The target is a tail protein from metagenomes.

Target sequence: MKYFQMFRITGVANSITYDSGLKSTESEKKRLVSCHISVEKYAATDDNEVQGWHERAKVFDIPEKMFPTELNNATAMTAAGSKIQSVPVDLDIPVGEIFKVAIKCAATDVDVRGAYEYEIIT

Starting minibinder: GDYSYSDEEIEKFALKLQKIARFIEDNKDDEKAKKKAKERLQELIQEMKKNGFSKEDLIRVILVAGEYPGFEIEVD

All structures and outcomes here are a structural model's predictions, plausible but never measured.

Problem: Round 1 tries I62Q+F71I. The binder's I62, in helix 3, rests against target F4 and M6, while F71, in its strand, touches M6 and pairs with that residue's backbone. Is this variant predicted to bind worse?

Solution: Yes, far worse. The model cannot place it reliably, so the starting design remains the running best. A polar glutamine and the loss of an aromatic ring probably leave this greasy patch poorly covered, though their effects cannot be separated.

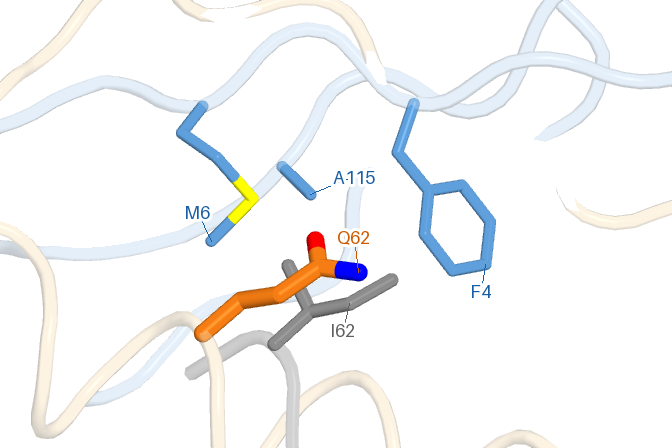
I62Q beside target F4, M6 and A115, with the old side chain gray, the new one orange and the target's residues blue. In every panel, a dashed line is a polar contact in that particular model; the description keeps to bonds found in a majority of the models.

Problem: The binder's L58, in helix 3, only grazes target F4. Claim: L58I is predicted to bind better than the running best. Agree or disagree?

Solution: Disagree; predicted binding is much worse, and the replacement is dropped. No convincing complex forms, which so faint a contact hardly explains. Isoleucine branches closer to the backbone and may disturb the helix's packing within the binder.

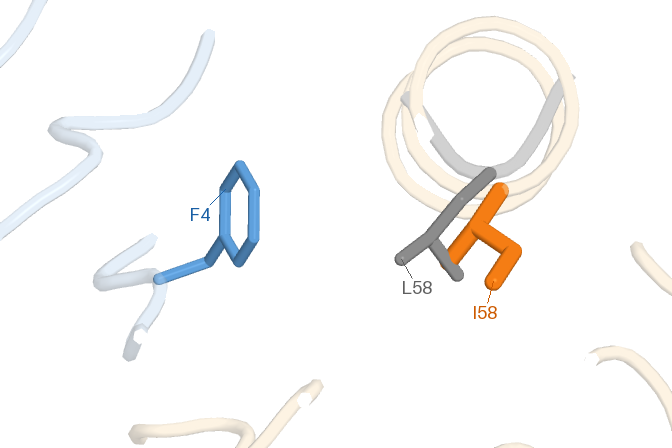
L58I next to target F4.

Problem: The binder's G66, in the loop after helix 3, hydrogen-bonds through its backbone to target R113. Assuming G66E were built, would it be expected to beat the running best?

Solution: Probably not; it would fall far short and is set aside. Its position on the target becomes uncertain. Although glutamate could pair with arginine, the loop may need glycine's small size or unusual backbone angles.

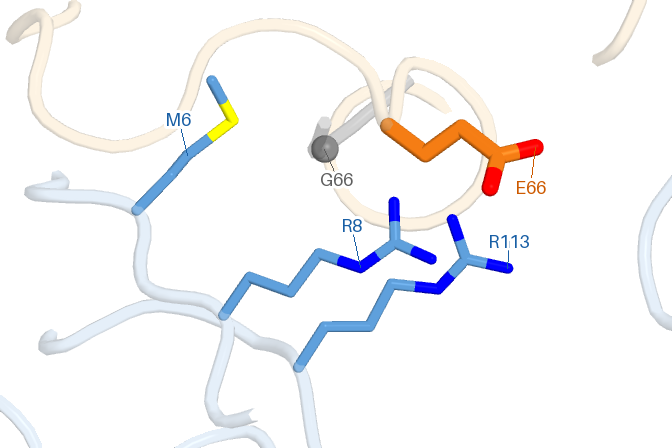
G66E with target M6, R8 and R113.

Problem: Round 4 tries E9A+E74K. The binder's E9, in helix 1, has no lasting target contact, and E74, in the strand, lies against target M1 and Y3. Does the pair leave predicted affinity intact?

Solution: No, predicted affinity actually increases, and both replacements enter the running best. A9 still makes no steady contact, K74 keeps the same partners, and the binder's loop residue P69 now meets target R8. That contact or the more positive charge may help, but neither replacement can be credited alone.

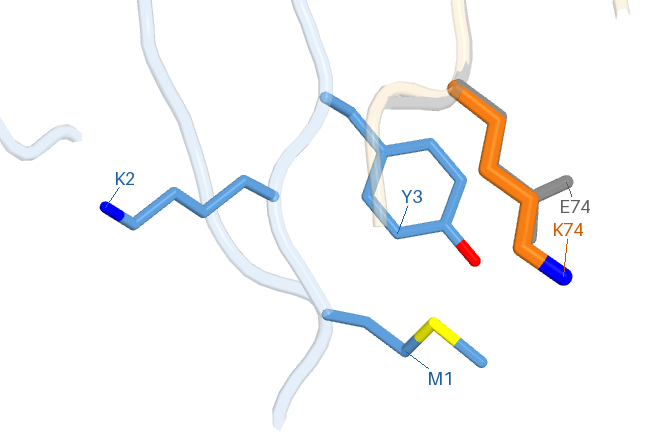
E74K alongside target M1, K2 and Y3.

Problem: The binder's V64, in helix 3, touches target A79 and makes a backbone hydrogen bond to R113. Is V64A going to bind worse in the model?

Solution: Yes, worse, so valine stays. Alanine keeps the R113 bond but loses A79, as do the binder's E11 and R60. New contacts, from binder L63 to target H36 and binder E72 to target Y118, do not compensate. Valine's bulk may help seat the target's A79 region against both helices.

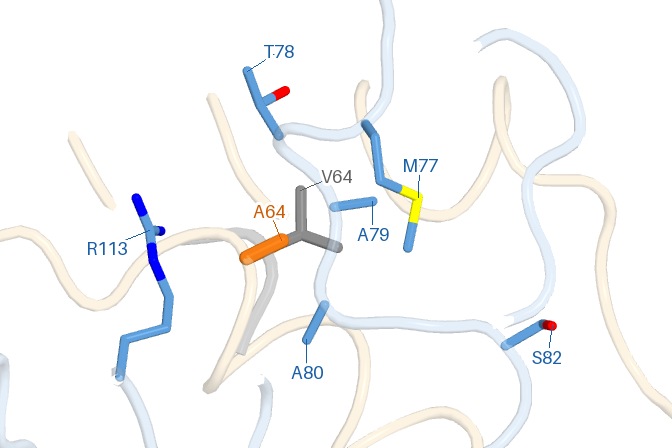
V64A among target M77, T78, A79, A80, S82 and R113.

Problem: Round 6 returns to the binder's loop residue G66, whose backbone bonds to target R113. Claim: G66Q is a better predicted binder than the running best. Agree or disagree?

Solution: Disagree; modelled binding is far worse, with no dependable placement, and glycine is kept. Neutral glutamine fares like glutamate, suggesting that the trouble lies in losing glycine, whatever the new charge.

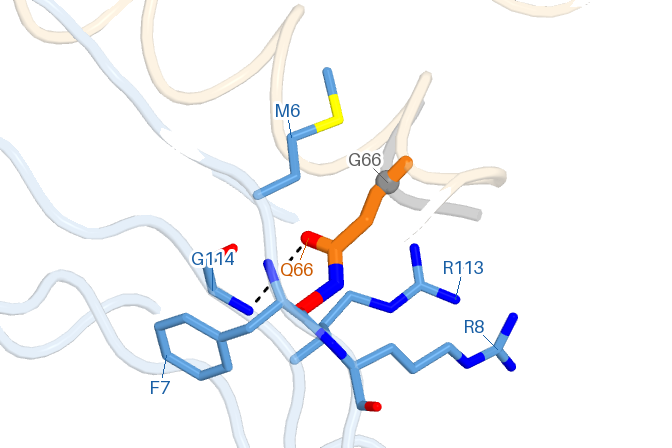
G66Q near target M6, F7, R8, R113 and G114.

Problem: The binder's D7, in helix 1, sits against target A79 and A80. Its strand residue E72 touches target Q5 and forms a salt bridge with K30, close to the like-charged E28. If D7P+E72N were built, would it be expected to outbind the running best?

Solution: Probably not; it would trail by a long way and is discarded. The model finds no clear binding arrangement. Proline could distort the start of the helix, and asparagine cannot form the salt bridge; either or both may matter.

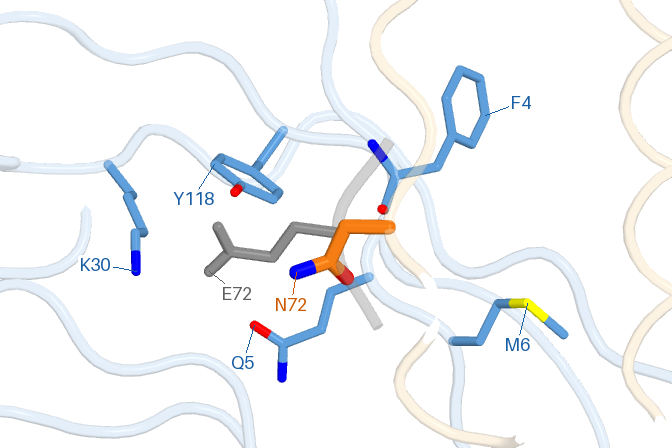
E72N with target F4, Q5, M6, K30 and Y118.

Problem: The binder's K55, in helix 3, forms a salt bridge with target E117 but also lies near the positive target K2. Does K55A preserve predicted affinity?

Solution: No, predicted affinity drops sharply, and lysine stays. The variant has no well-defined place on the target. The attraction to E117 apparently outweighs any repulsion from K2.

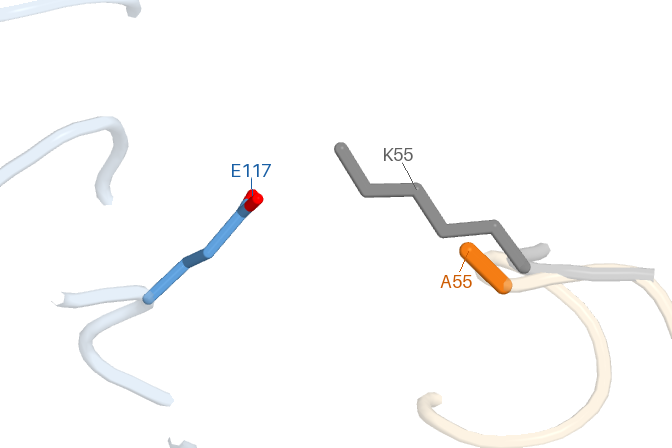
K55A opposite target E117.

Problem: The binder's L63, in helix 3, nestles against target S38, I84 and G114, with its backbone bonded to R113. Is L63E predicted to bind worse?

Solution: Yes, much worse, and it is not kept. No reliable complex emerges. Burying a carboxylate beside I84 probably costs more in lost hydration than the nearby arginine can repay.

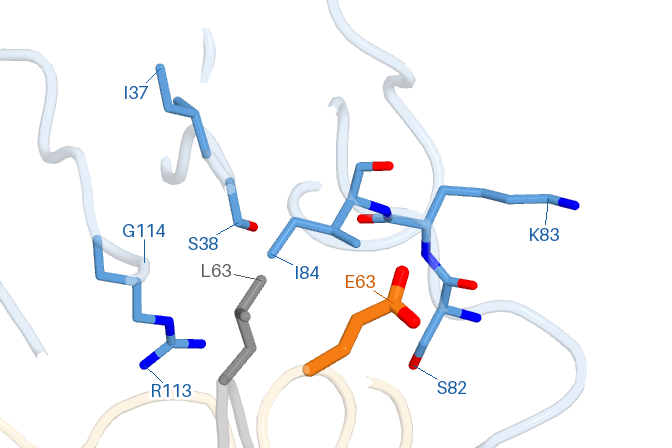
L63E amid target S38, S82, I84, R113 and G114.

Problem: Round 10 replaces the same binder leucine, which faces target S38, I84 and G114. Claim: L63I binds better than the running best in the model. Agree or disagree?

Solution: Agree, predicted binding improves, and L63I is carried forward. Isoleucine keeps I84, G114 and the backbone bond, gives up S38, and adds packing against target H36 and R113. It remains hydrophobic, and its branching seems to fit this surface better.

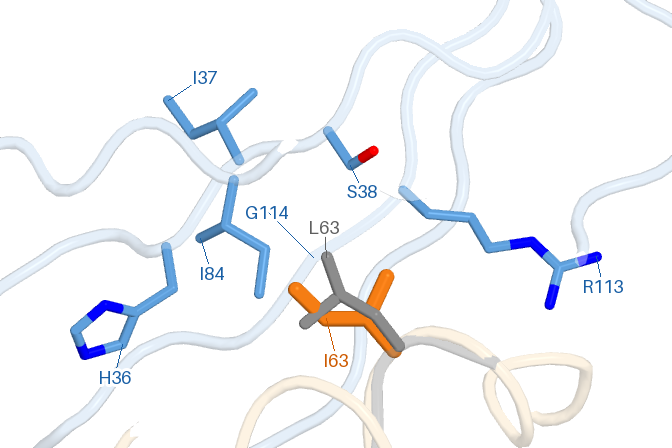
L63I amid target H36, S38, I84, R113 and G114.

Problem: G70 begins the binder's strand and bonds backbone to backbone with target M6. Were G70S built, would it be expected to beat the running best?

Solution: Probably not; predicted binding falls far short, so G70 remains. Serine loses the M6 bond and merely brushes target Q5, although binder I73 gains contact with M6. A side chain here may crowd the paired strands out of alignment.

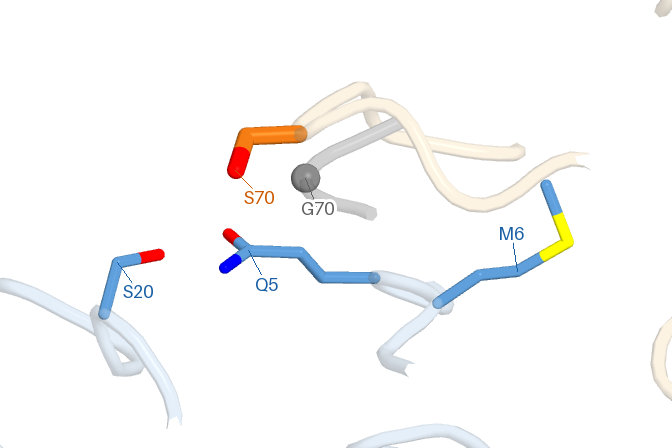
G70S beside target Q5, M6 and S20.

Problem: The binder's L17, in helix 1, makes only glancing contact with target M6 in the running best. Does L17E leave computed affinity intact?

Solution: No, computed affinity falls steeply, and the replacement is dropped. The model cannot settle on a complex. The light contact explains little; leucine may instead support the binder's hydrophobic core, where a charge would be costly.

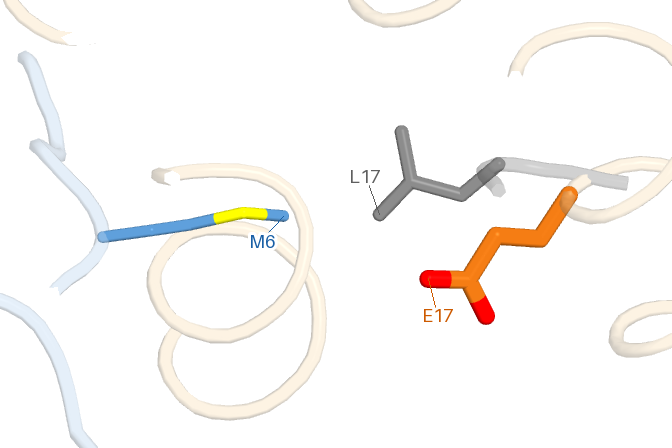
L17E near target M6, with the variant laid onto the earlier design's pose.

Problem: Round 13 tries E67Q+P69M in the binder's loop. E67 lightly brushes target R8 and R113, while P69 leans on R8. Is this variant expected to bind worse?

Solution: Yes, far worse, and the running best stands. No trustworthy placement is found. Losing a negative charge near the arginines could hurt, as could losing proline's stiffness, but this round cannot distinguish them.

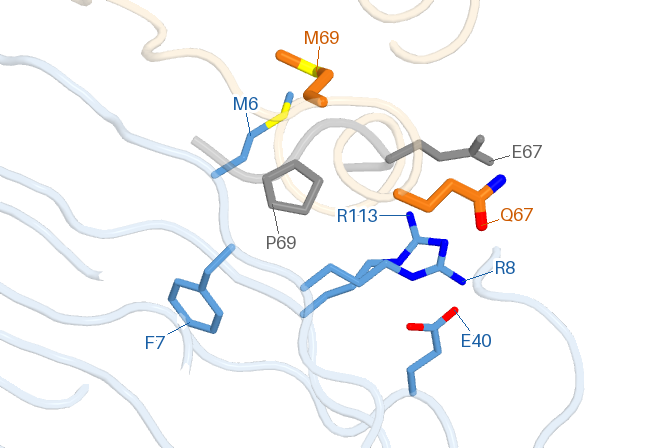
E67Q+P69M near target M6, R8, E40 and R113, with the variant laid onto the earlier design's pose.

Problem: The binder's Y68, in the same loop, scarcely reaches target M6. Claim: Y68F is a better predicted binder than the running best. Agree or disagree?

Solution: Agree, it is predicted to bind better and becomes the running best. F68 now sits firmly against M6. Without its polar hydroxyl, the ring probably settles more easily onto the nonpolar methionine.

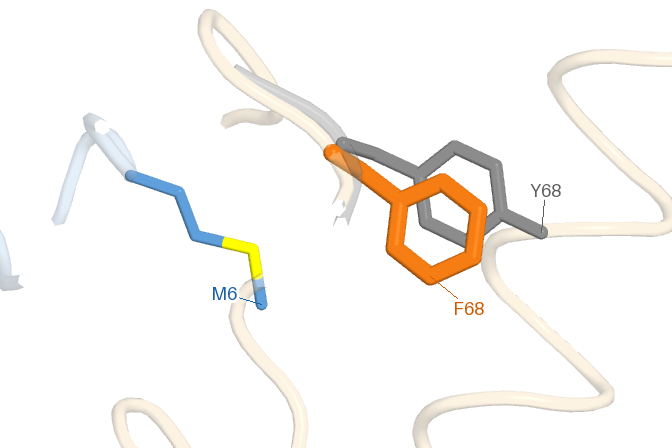
Y68F next to target M6.

Problem: G1, at the binder's tip, has no stable target contact. Its strand residue E72 touches target Q5 near the negative E28. Assuming G1S+E72S were built, would it be expected to outbind the running best?

Solution: Probably not; it would fall short and is left behind. S72 hydrogen-bonds to target Y118 in place of touching Q5, and binder V75 adds packing against target K2. These gains do not explain the decline. Glutamate's attraction to target K30, seen earlier, may be missed, though G1S could also contribute.

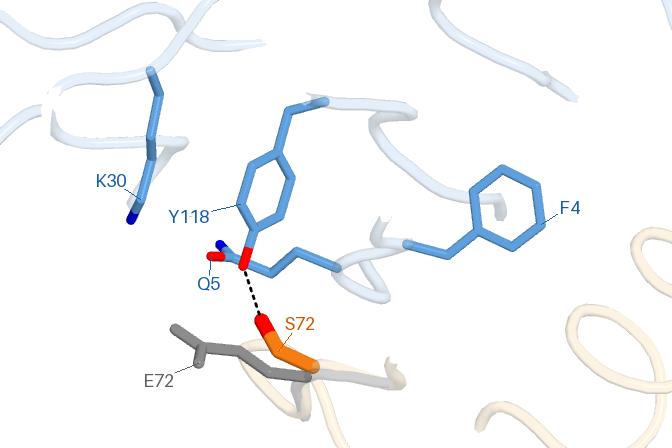
E72S with target F4, Q5, K30 and Y118.

Problem: Round 16 tries A33L+E72S. The binder's A33, in helix 2, makes no regular target contact, and E72 again starts against target Q5. Does predicted affinity stay the same?

Solution: No, predicted affinity drops greatly, and neither replacement is kept. S72 again bonds to target Y118, while L33 stays off the interface. Binder K55 gains target F4, R60 bonds to target S82, and I63 trades target H36 for S38. The steeper decline than in round 15 hints that the bulkier leucine disturbs the binder's fold, but A33L is not tested alone.

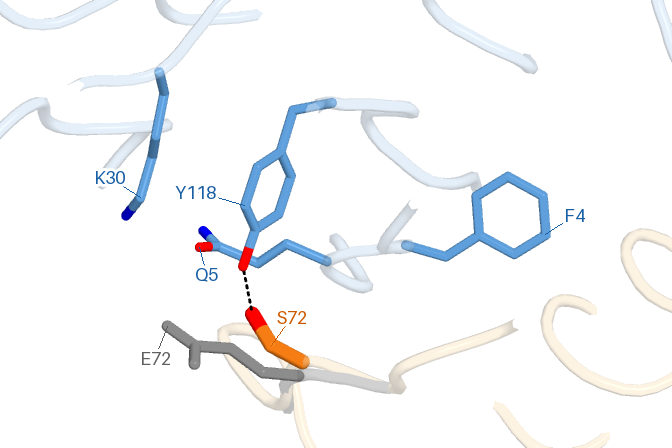
E72S in round 16, with target F4, Q5, K30 and Y118.

Problem: The binder's loop residue E67 skims target R8 and R113, and its strand residue G70 pairs with the backbone of target M6. Is E67I+G70A predicted to bind worse?

Solution: Yes, far worse, with no credible complex, so the running best is unchanged. Alanine may crowd the strands, as suspected for serine, and isoleucine removes a charge near the arginines. Their shares of the loss are unknown.

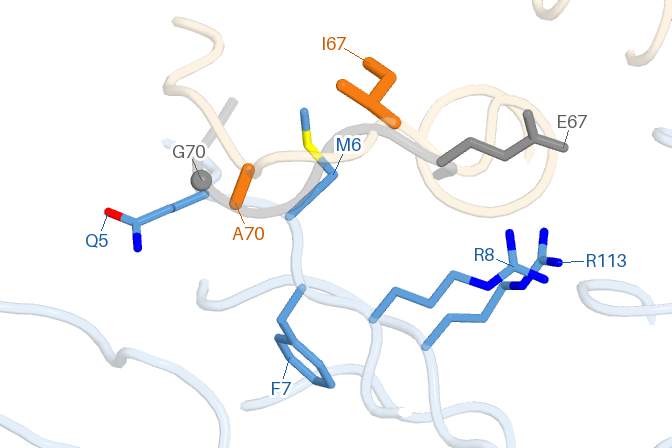
E67I+G70A near target Q5, M6, F7, R8 and R113.

The best design overall carries E9A+L63I+Y68F+E74K. It has a confidently modelled interface and is predicted to bind far better than the starting design.

Final sequence: GDYSYSDEAIEKFALKLQKIARFIEDNKDDEKAKKKAKERLQELIQEMKKNGFSKEDLIRVIIVAGEFPGFEIKVD

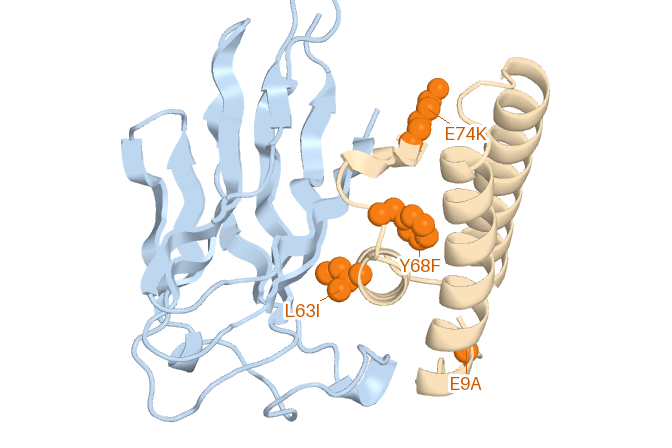
The whole final complex, with the target pale blue, the binder pale orange and the side chains changed by E9A+L63I+Y68F+E74K as orange spheres.

Against this target, the predictions favor a binder whose strand, from G70 to V75, pairs with the backbone of target K2, F4 and M6, with hydrophobic side chains covering the adjoining surface. Binder I59, I62 and V75 cover target F4, while I62, F68 and F71 gather around target M6. Phenylalanine is preferred to tyrosine at binder position 68, and isoleucine to leucine at 63, facing target H36 and I84. Binder D7, I10, E11 and R60 hold target A79, apparently helped by valine at 64.

Among the binder's charged residues, the predictions favor K55 opposite target E117. Lysine at 74 and glutamate at 67 and 72 also look useful, although that evidence comes only from paired replacements, as does the case for A9 and P69.

The predictions argue against giving binder G66 or G70 a side chain, putting glutamate at 17 or 63, or thinning the hydrophobic cover over target F4 and M6. They also favor keeping leucine at 58: the same switch to isoleucine that helps at 63 is very costly there, so even a conservative replacement has to be judged by its surroundings.